# A nanobody against a fungal Sm domain protein

A tryptophan on a short helix is the landmark of this site on an Sm domain-containing protein from Agaricomycetes. Near it lie a longer helix bearing two phenylalanines and a strand with backbone available for hydrogen bonding. The binder is a 119-residue nanobody, numbered sequentially rather than by an antibody scheme.

Target sequence: MDSTAHVAPEEAFEFLKSTLRLTYRITIQDGRIFLGNFACIDKQKNMILSNTYEYRANEPKGRYVGLIMIPWRWVVKAEVQSVI

Starting nanobody: QVKLQESGGGLVQPGGSLRLSCASSVPISYWKRMGWYRQAPGKQRELVAGISSDGSPKYADSVKGRFTISRDDAKNTVFLQMNSLTTEDTAVYYCNADIDVFEQIISYWGQGTQVTVSS

A model of the two together, with the target as the first chain:
Amino acid sequence: MDSTAHVAPEEAFEFLKSTLRLTYRITIQDGRIFLGNFACIDKQKNMILSNTYEYRANEPKGRYVGLIMIPWRWVVKAEVQSVI
Amino acid sequence: QVKLQESGGGLVQPGGSLRLSCASSVPISYWKRMGWYRQAPGKQRELVAGISSDGSPKYADSVKGRFTISRDDAKNTVFLQMNSLTTEDTAVYYCNADIDVFEQIISYWGQGTQVTVSS
């Protein structure tokens, strides 16, 4: 009844913008993991990561992929580490 | 900038108590759930306690009855009261908070605070 976990679209964009430049660990629907710095997001929810490494299952080392665009609809898991 | 700040860790003797705090730079009503995980050397990170937006707590079996999670919305803080500590509770304790953004969960993690239980 009193859920406060859901935010309006404008607040969702503001939350995401507040995490700009933080390091995101993004898992997408095919299982790949991207570790990079959140550079920007557009109104169509395309997320740009910079300085990004790609990790695949069964591969111990990541691959540098640089600047990538991840459509939000592909994301299945997103993690952010807080900094002081 | 969104920030989770843990405090209250330290060294304590067996049988002692500690209170951990996790202060959020945004209202804790933003988070779908908040909680505490811990990780001892060589072990996987494990859930210790969680609290949902409606105030319902959940606990790992190993801490049930000894630990209490609570929230104070006015202080934007979640607390973990840890009583009757044993050496098995020694770990880095991480504050975690999840938010639902555009139908996906973003998990936000603090840097952790060390809890050491030793005589």

Every structure and every effect on binding described here comes from computation, not experiment.

At the start, the nanobody's CDR3 loop supplies most of the contacts. Its Val101, Phe102, Gln104 and Ile106 surround the target's tryptophan, Trp72, while its Ser107 and framework Trp109 pair backbone to backbone with the target's Ala78, Val80 and Ser82. Each step modifies the best design so far and is compared with it.

## Step 1: Threonine in place of Ile106, glutamine in place of Tyr108

With both substitutions in CDR3, predicted affinity falls. Ile106 lies against the target's Phe15 and Trp72; threonine keeps Phe15 but trades Trp72 for Ala78. Glutamine, like the tyrosine, touches the target's Val80. Both new residues offer less nonpolar surface, a plausible cost, though their effects cannot be separated. The starting design stays.

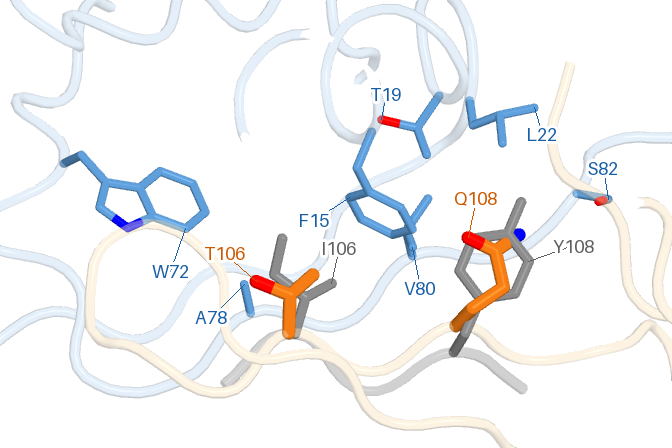
Thr106 and Gln108 near the target's Phe15, Trp72 and Val80, with old side chains gray, new ones orange and target residues blue. Here and below, any dashes link polar atoms that lie close in one sampled model; some don't hold up in repeat predictions, and the text doesn't count them.

## Step 2: Aspartate in place of Glu103

Shortening this CDR3 side chain leaves predicted affinity essentially unchanged. Neither acid makes a lasting contact with the target, and the charge is the same, so the interface has little to respond to. Glu103 remains.

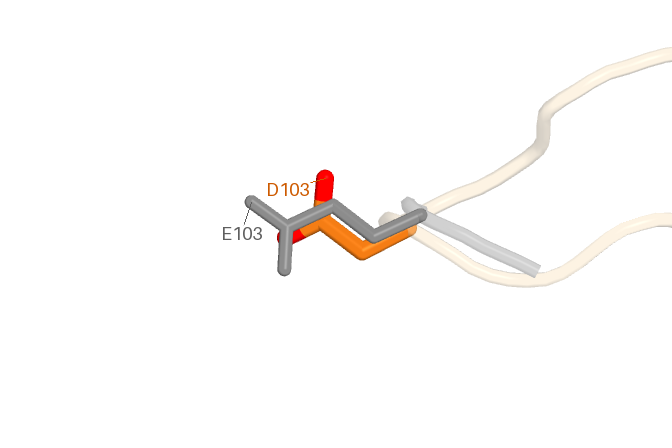
Aspartate in place of Glu103, with no target residue close enough to draw.

## Step 3: Threonine in place of Gln104

Predicted affinity rises with threonine at this CDR3 position. Glutamine rests on the target's Trp72 and hydrogen-bonds to the backbone of its Val75. Threonine does both and adds close contact with Val75. Its compact, branched side chain probably helps by presenting a hydroxyl and a methyl group together. Thr104 is carried forward.

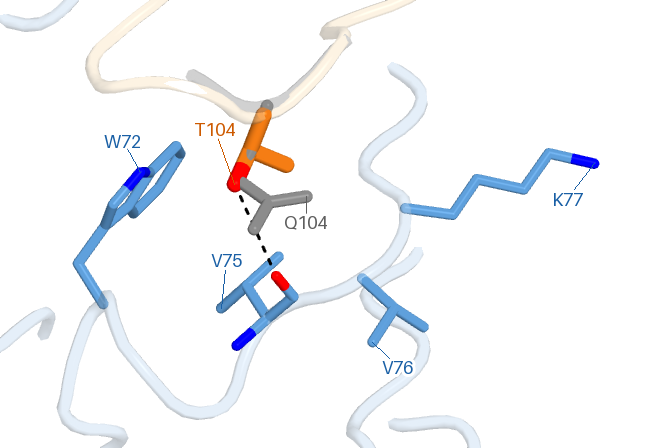
Threonine in place of Gln104, beside the target's Trp72 and Val75.

## Step 4: Phenylalanine in place of Ile106

Here predicted affinity falls sharply. Isoleucine now sits among the target's Phe15, Trp72 and Ala78. The ring keeps the latter two and reaches Leu16 and Tyr24, but leaves Phe15, and the binder's Val101 loses its backbone hydrogen bond to Trp72. The extra bulk may displace the loop, so touching new residues need not mean a better fit. Ile106 stays.

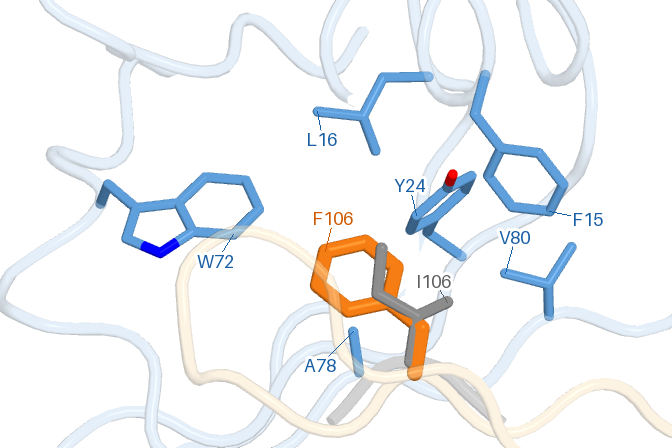
Phenylalanine in place of Ile106, among the target's Phe15, Leu16, Tyr24, Trp72 and Ala78.

## Step 5: Methionine in place of Ser53

This CDR2 substitution makes no appreciable difference to predicted affinity. Serine grazes the target's Ala5, and methionine only brushes Ser3 and Thr4. Such glancing contact near the chain's end probably buries little surface. Serine is retained.

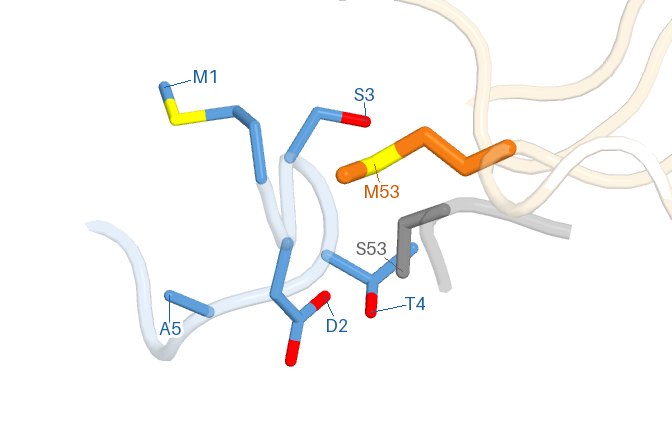
Methionine in place of Ser53, near the target's Ser3, Thr4 and Ala5.

## Step 6: Arginine in place of Tyr108

Arginine brings a fall in predicted affinity. Tyrosine contacts the target's Val80 and Ser82; arginine keeps Val80 and hydrogen-bonds to its backbone. However, the binder's Trp109 and Gln111 lose their hydrogen bonds to the Ser82 backbone. A flexible, charged chain seems to support this end of the pairing less well than a ring, and Tyr108 stays.

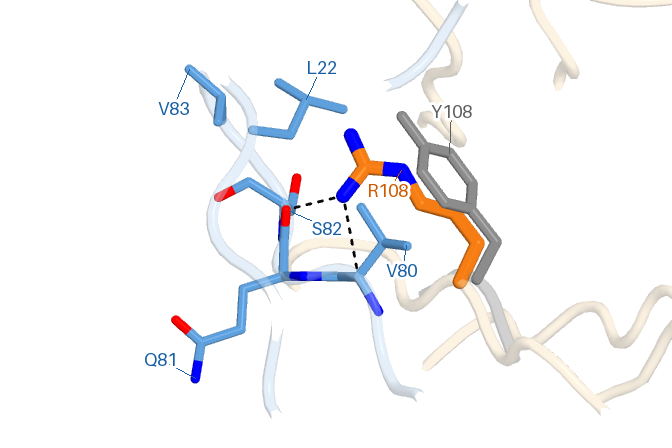
Arginine in place of Tyr108, beside the target's Val80 and Ser82.

## Step 7: Methionine in place of Phe102, glycine in place of Ile105

Predicted affinity falls for this CDR3 pair. Phe102 nestles among the target's Ala12, Phe13, Leu16, Lys45 and Trp72, whereas methionine misses Ala12 and Leu16. Glycine preserves the backbone hydrogen bond from position 105 to the target's Ala78. A less completely filled pocket, a more flexible loop, or both could be responsible. Neither substitution is kept.

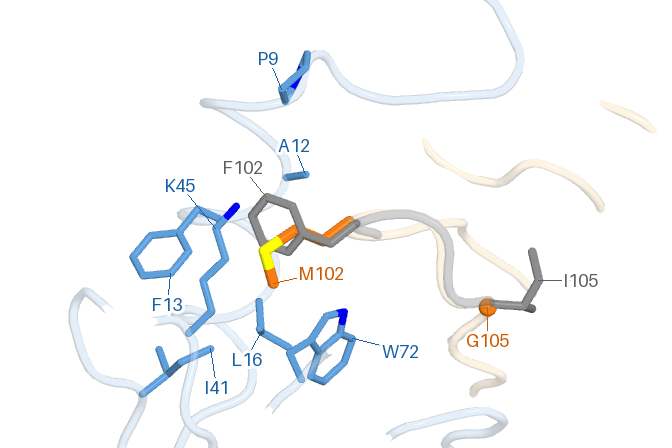
Met102 and Gly105, shown with the target's Ala12, Phe13, Leu16, Lys45 and Trp72.

## Step 8: Arginine in place of Tyr30, tryptophan in place of Phe102

Together, these make predicted affinity rise. In CDR1, Tyr30 skims the target's Ala5, and arginine only skims Glu11 and Phe15. Tryptophan keeps all the phenylalanine's packing partners and also reaches the target's Ile41, although the backbone hydrogen bond to Trp72 goes. Elsewhere, the binder's Tyr108 gains a hydrogen bond to the target's Tyr24. Fuller occupation of the pocket is an attractive explanation, but this step does not isolate it. Both substitutions are carried forward.

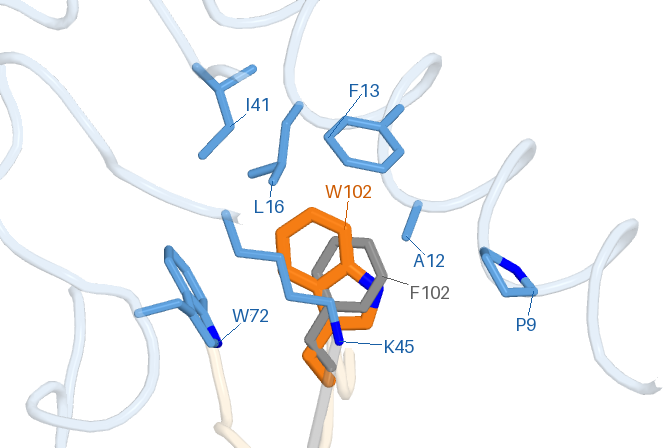
Tryptophan in place of Phe102, among the target's Ala12, Phe13, Leu16, Ile41, Lys45 and Trp72.

## Step 9: Valine in place of Trp102

A steep fall in predicted affinity follows. Of the tryptophan's partners on the target, valine retains only Phe13 and Trp72, and the binder's Ile105 loses its backbone bond to Ala78. Both side chains are hydrophobic, which suggests that this pocket also demands size. Trp102 stays.

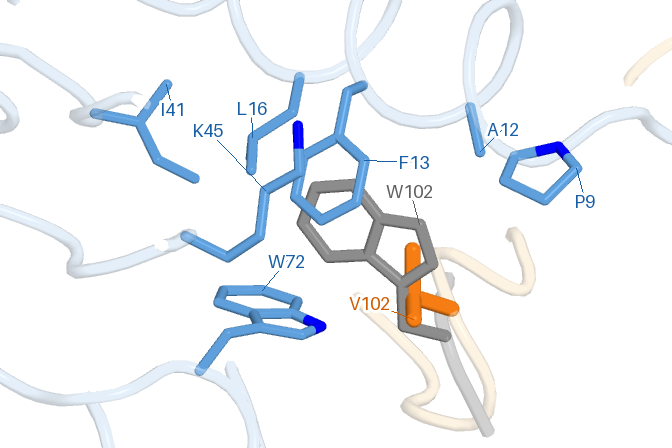
Valine in place of Trp102, with the target's Phe13, Ile41, Lys45 and Trp72.

## Step 10: Aspartate in place of Tyr108

With aspartate, predicted affinity falls. Tyrosine by now touches the target's Phe15, Thr19 and Val80 and hydrogen-bonds to Tyr24. Aspartate keeps only Val80, adding a hydrogen bond to Ser82. The nanobody shifts: its Lys32 forms a salt bridge with the target's Glu11, while its Trp109 loses backbone pairing with Val80. The new polar contacts apparently cannot replace the ring, so the substitution is dropped.

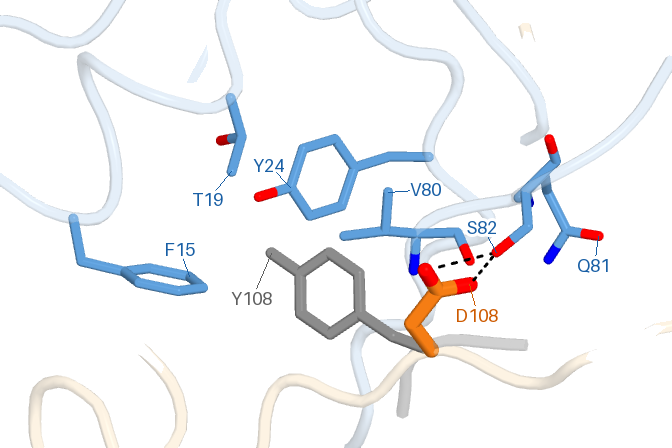
Aspartate in place of Tyr108, near the target's Phe15, Thr19, Tyr24, Val80 and Ser82.

## Step 11: Alanine in place of Ile99, phenylalanine in place of Ser107

These CDR3 substitutions together make predicted affinity fall. Ile99 leans on the target's Phe15, which alanine hardly reaches. Phenylalanine preserves the serine's backbone pairing and adds contact with the target's Lys77 and Glu79. Uncovering Phe15 may be costly, and charged neighbours may offer a ring little in return, but either substitution could be the cause. Both are set aside.

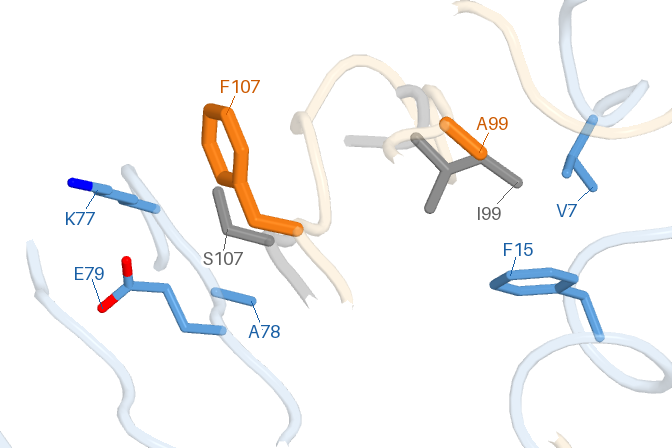
Ala99 and Phe107, with the target's Phe15, Lys77 and Glu79.

## Step 12: Serine in place of Thr104, phenylalanine in place of Ser107

Predicted affinity falls with this combination. Serine keeps the threonine's contacts and adds a hydrogen bond to the target's Trp72. Phe107 again lies against the target's Lys77 and Glu79, and the binder's Tyr108 again loses its bond to Tyr24. That repetition casts suspicion on Phe107, although the missing threonine methyl could also matter. The best design so far is unchanged.

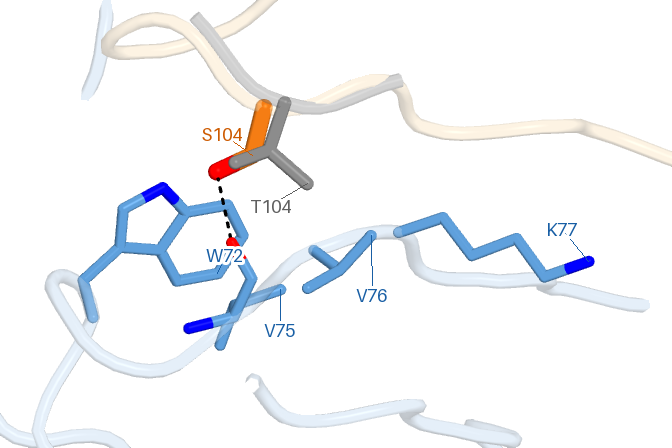
Serine in place of Thr104, beside the target's Trp72 and Val75.

## Step 13: Asparagine in place of Thr104

On its own, asparagine makes predicted affinity fall. It has the same target partners as threonine, Trp72 and Val75, so local contacts do not explain the result. Farther along, the binder's Ile105 loses its backbone bond to the target's Ala78, and its Gln111 loses hydrogen bonds to Gln81 and Ser82. Threonine may hold the loop in a better shape for pairing, and it stays.

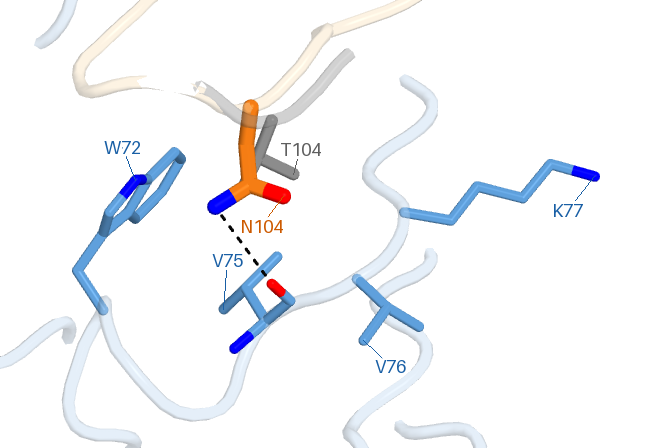
Asparagine in place of Thr104, next to the target's Trp72 and Val75.

## Step 14: Proline in place of Val26

Predicted affinity holds about level after this CDR1 substitution. Valine rests against the target's Phe15, while proline only just meets it. That contact appears dispensable, perhaps because other binder residues also cover the ring. Val26 is retained.

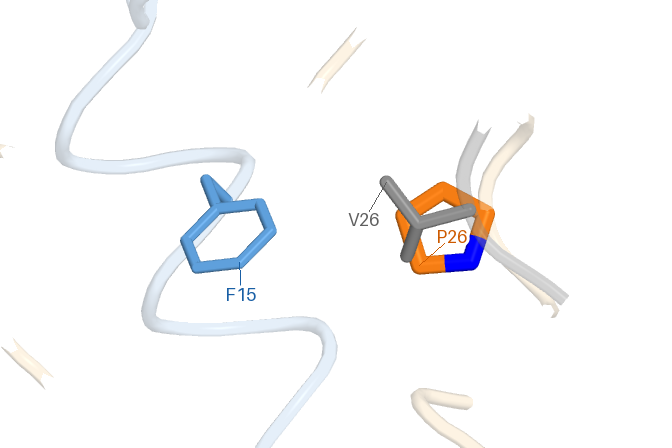
Proline in place of Val26, near the target's Phe15.

## Step 15: Phenylalanine in place of Tyr108

Removing the hydroxyl makes predicted affinity rise. The ring still touches the target's Phe15, Thr19 and Val80. The hydrogen bond to Tyr24 disappears, as do those from the binder's Gln111 to the target's Gln81 and Ser82, so the contacts alone do not explain the gain. Possibly the hydroxyl costs more to strip of water than its bond repays. A nonpolar preference would also fit the results with glutamine, arginine and aspartate. Phe108 is carried forward.

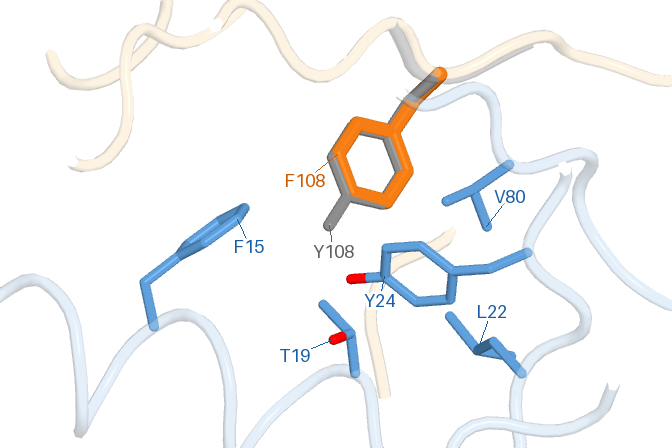
Phenylalanine in place of Tyr108, among the target's Phe15, Thr19, Tyr24 and Val80.

## Step 16: Isoleucine in place of Pro57

This CDR2 substitution scarcely moves predicted affinity. Neither residue maintains contact with the target, so the added hydrophobic surface presumably has nothing to cover. Pro57 stays.

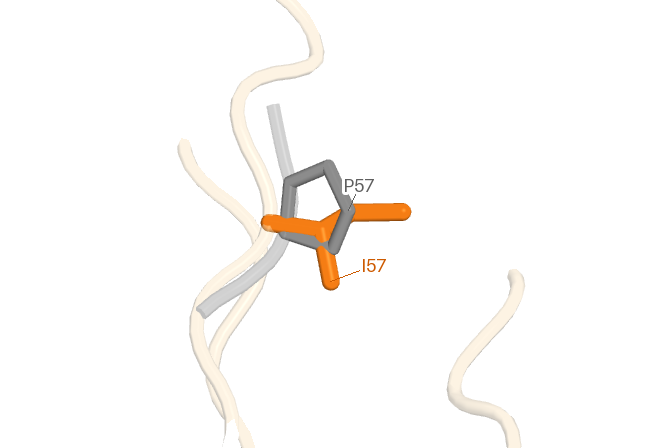
Isoleucine in place of Pro57, with no target residue near enough to show.

## Step 17: Isoleucine in place of Trp102, arginine in place of Phe108

Predicted affinity falls dramatically. Beforehand, Trp102 fills the pocket beside the target's Trp72, and Phe108 covers its Phe15, Thr19 and Val80. Afterwards, the nanobody cannot be placed reliably, so no new contacts can be described. Losing both aromatic anchors is a likely explanation, consistent with steps 6 and 9, though their shares are unknown. Both rings stay.

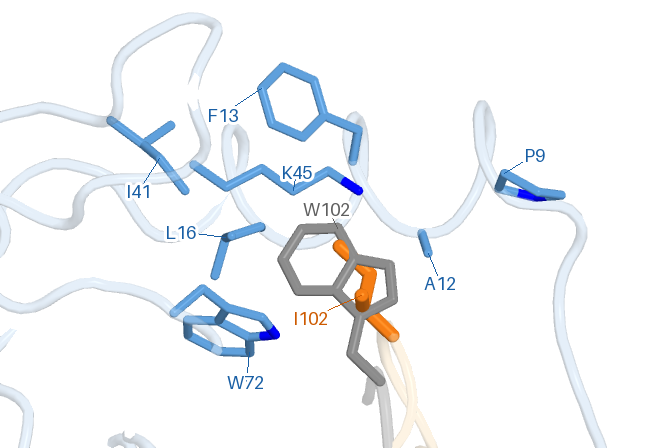
Isoleucine in place of Trp102, shown with the target's Phe13, Leu16, Ile41 and Trp72.

## Step 18: Arginine in place of Ser53

Predicted affinity remains much the same. Serine has no persistent target contact at this point, whereas arginine hydrogen-bonds to the backbone of the target's Thr4. A bond to a probably mobile chain end may be worth little. Serine remains.

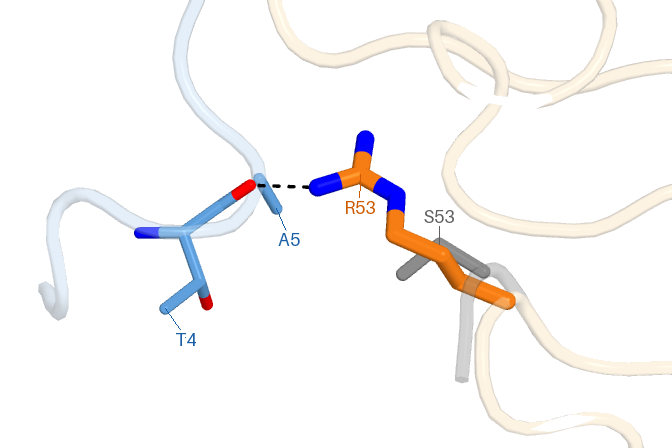
Arginine in place of Ser53, near the target's Thr4 and Ala5.

## The resulting design

The best design overall comes from step 15 and carries Arg30, Trp102, Thr104 and Phe108. Its predicted affinity is far above that of the start, and its interface is modelled with confidence.

Final nanobody: QVKLQESGGGLVQPGGSLRLSCASSVPISRWKRMGWYRQAPGKQRELVAGISSDGSPKYADSVKGRFTISRDDAKNTVFLQMNSLTTEDTAVYYCNADIDVWETIISFWGQGTQVTVSS

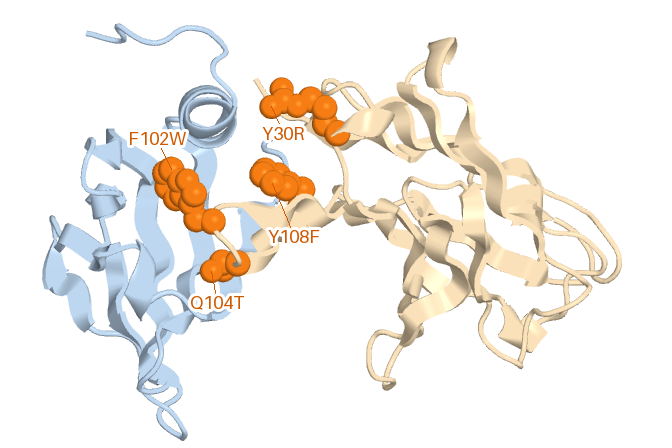
The whole final complex, with the target pale blue, the binder pale orange and side chains that differ from the start as orange spheres.

## What this target wants from a binder

The predictions favor a CDR3 that pairs its backbone with the target's strand, through binder positions 105 and 107 and framework Trp109, while setting aromatic rings on the neighbouring nonpolar surface. Position 102 suits a large ring, with tryptophan filling the pocket between the target's Phe13, Leu16, Ile41 and Trp72. Position 108 suits phenylalanine, over the target's Phe15, Thr19 and Val80. Between them, the models prefer threonine at 104, which both touches the target's Val75 and bonds to its backbone, and isoleucine at 106. The binder's Ile99 and Val101 add nonpolar cover, and Arg30's own contribution is unresolved.

The predictions argue against a small side chain at 102, a bulky ring at 106, asparagine at 104 and charge at 108. Phenylalanine at 107 is doubtful, though never tested alone. The substitutions tried at 26, 53, 57 and 103 matter little. Across this site, well-fitted nonpolar side chains are expected to do more for affinity than additional side-chain hydrogen bonds.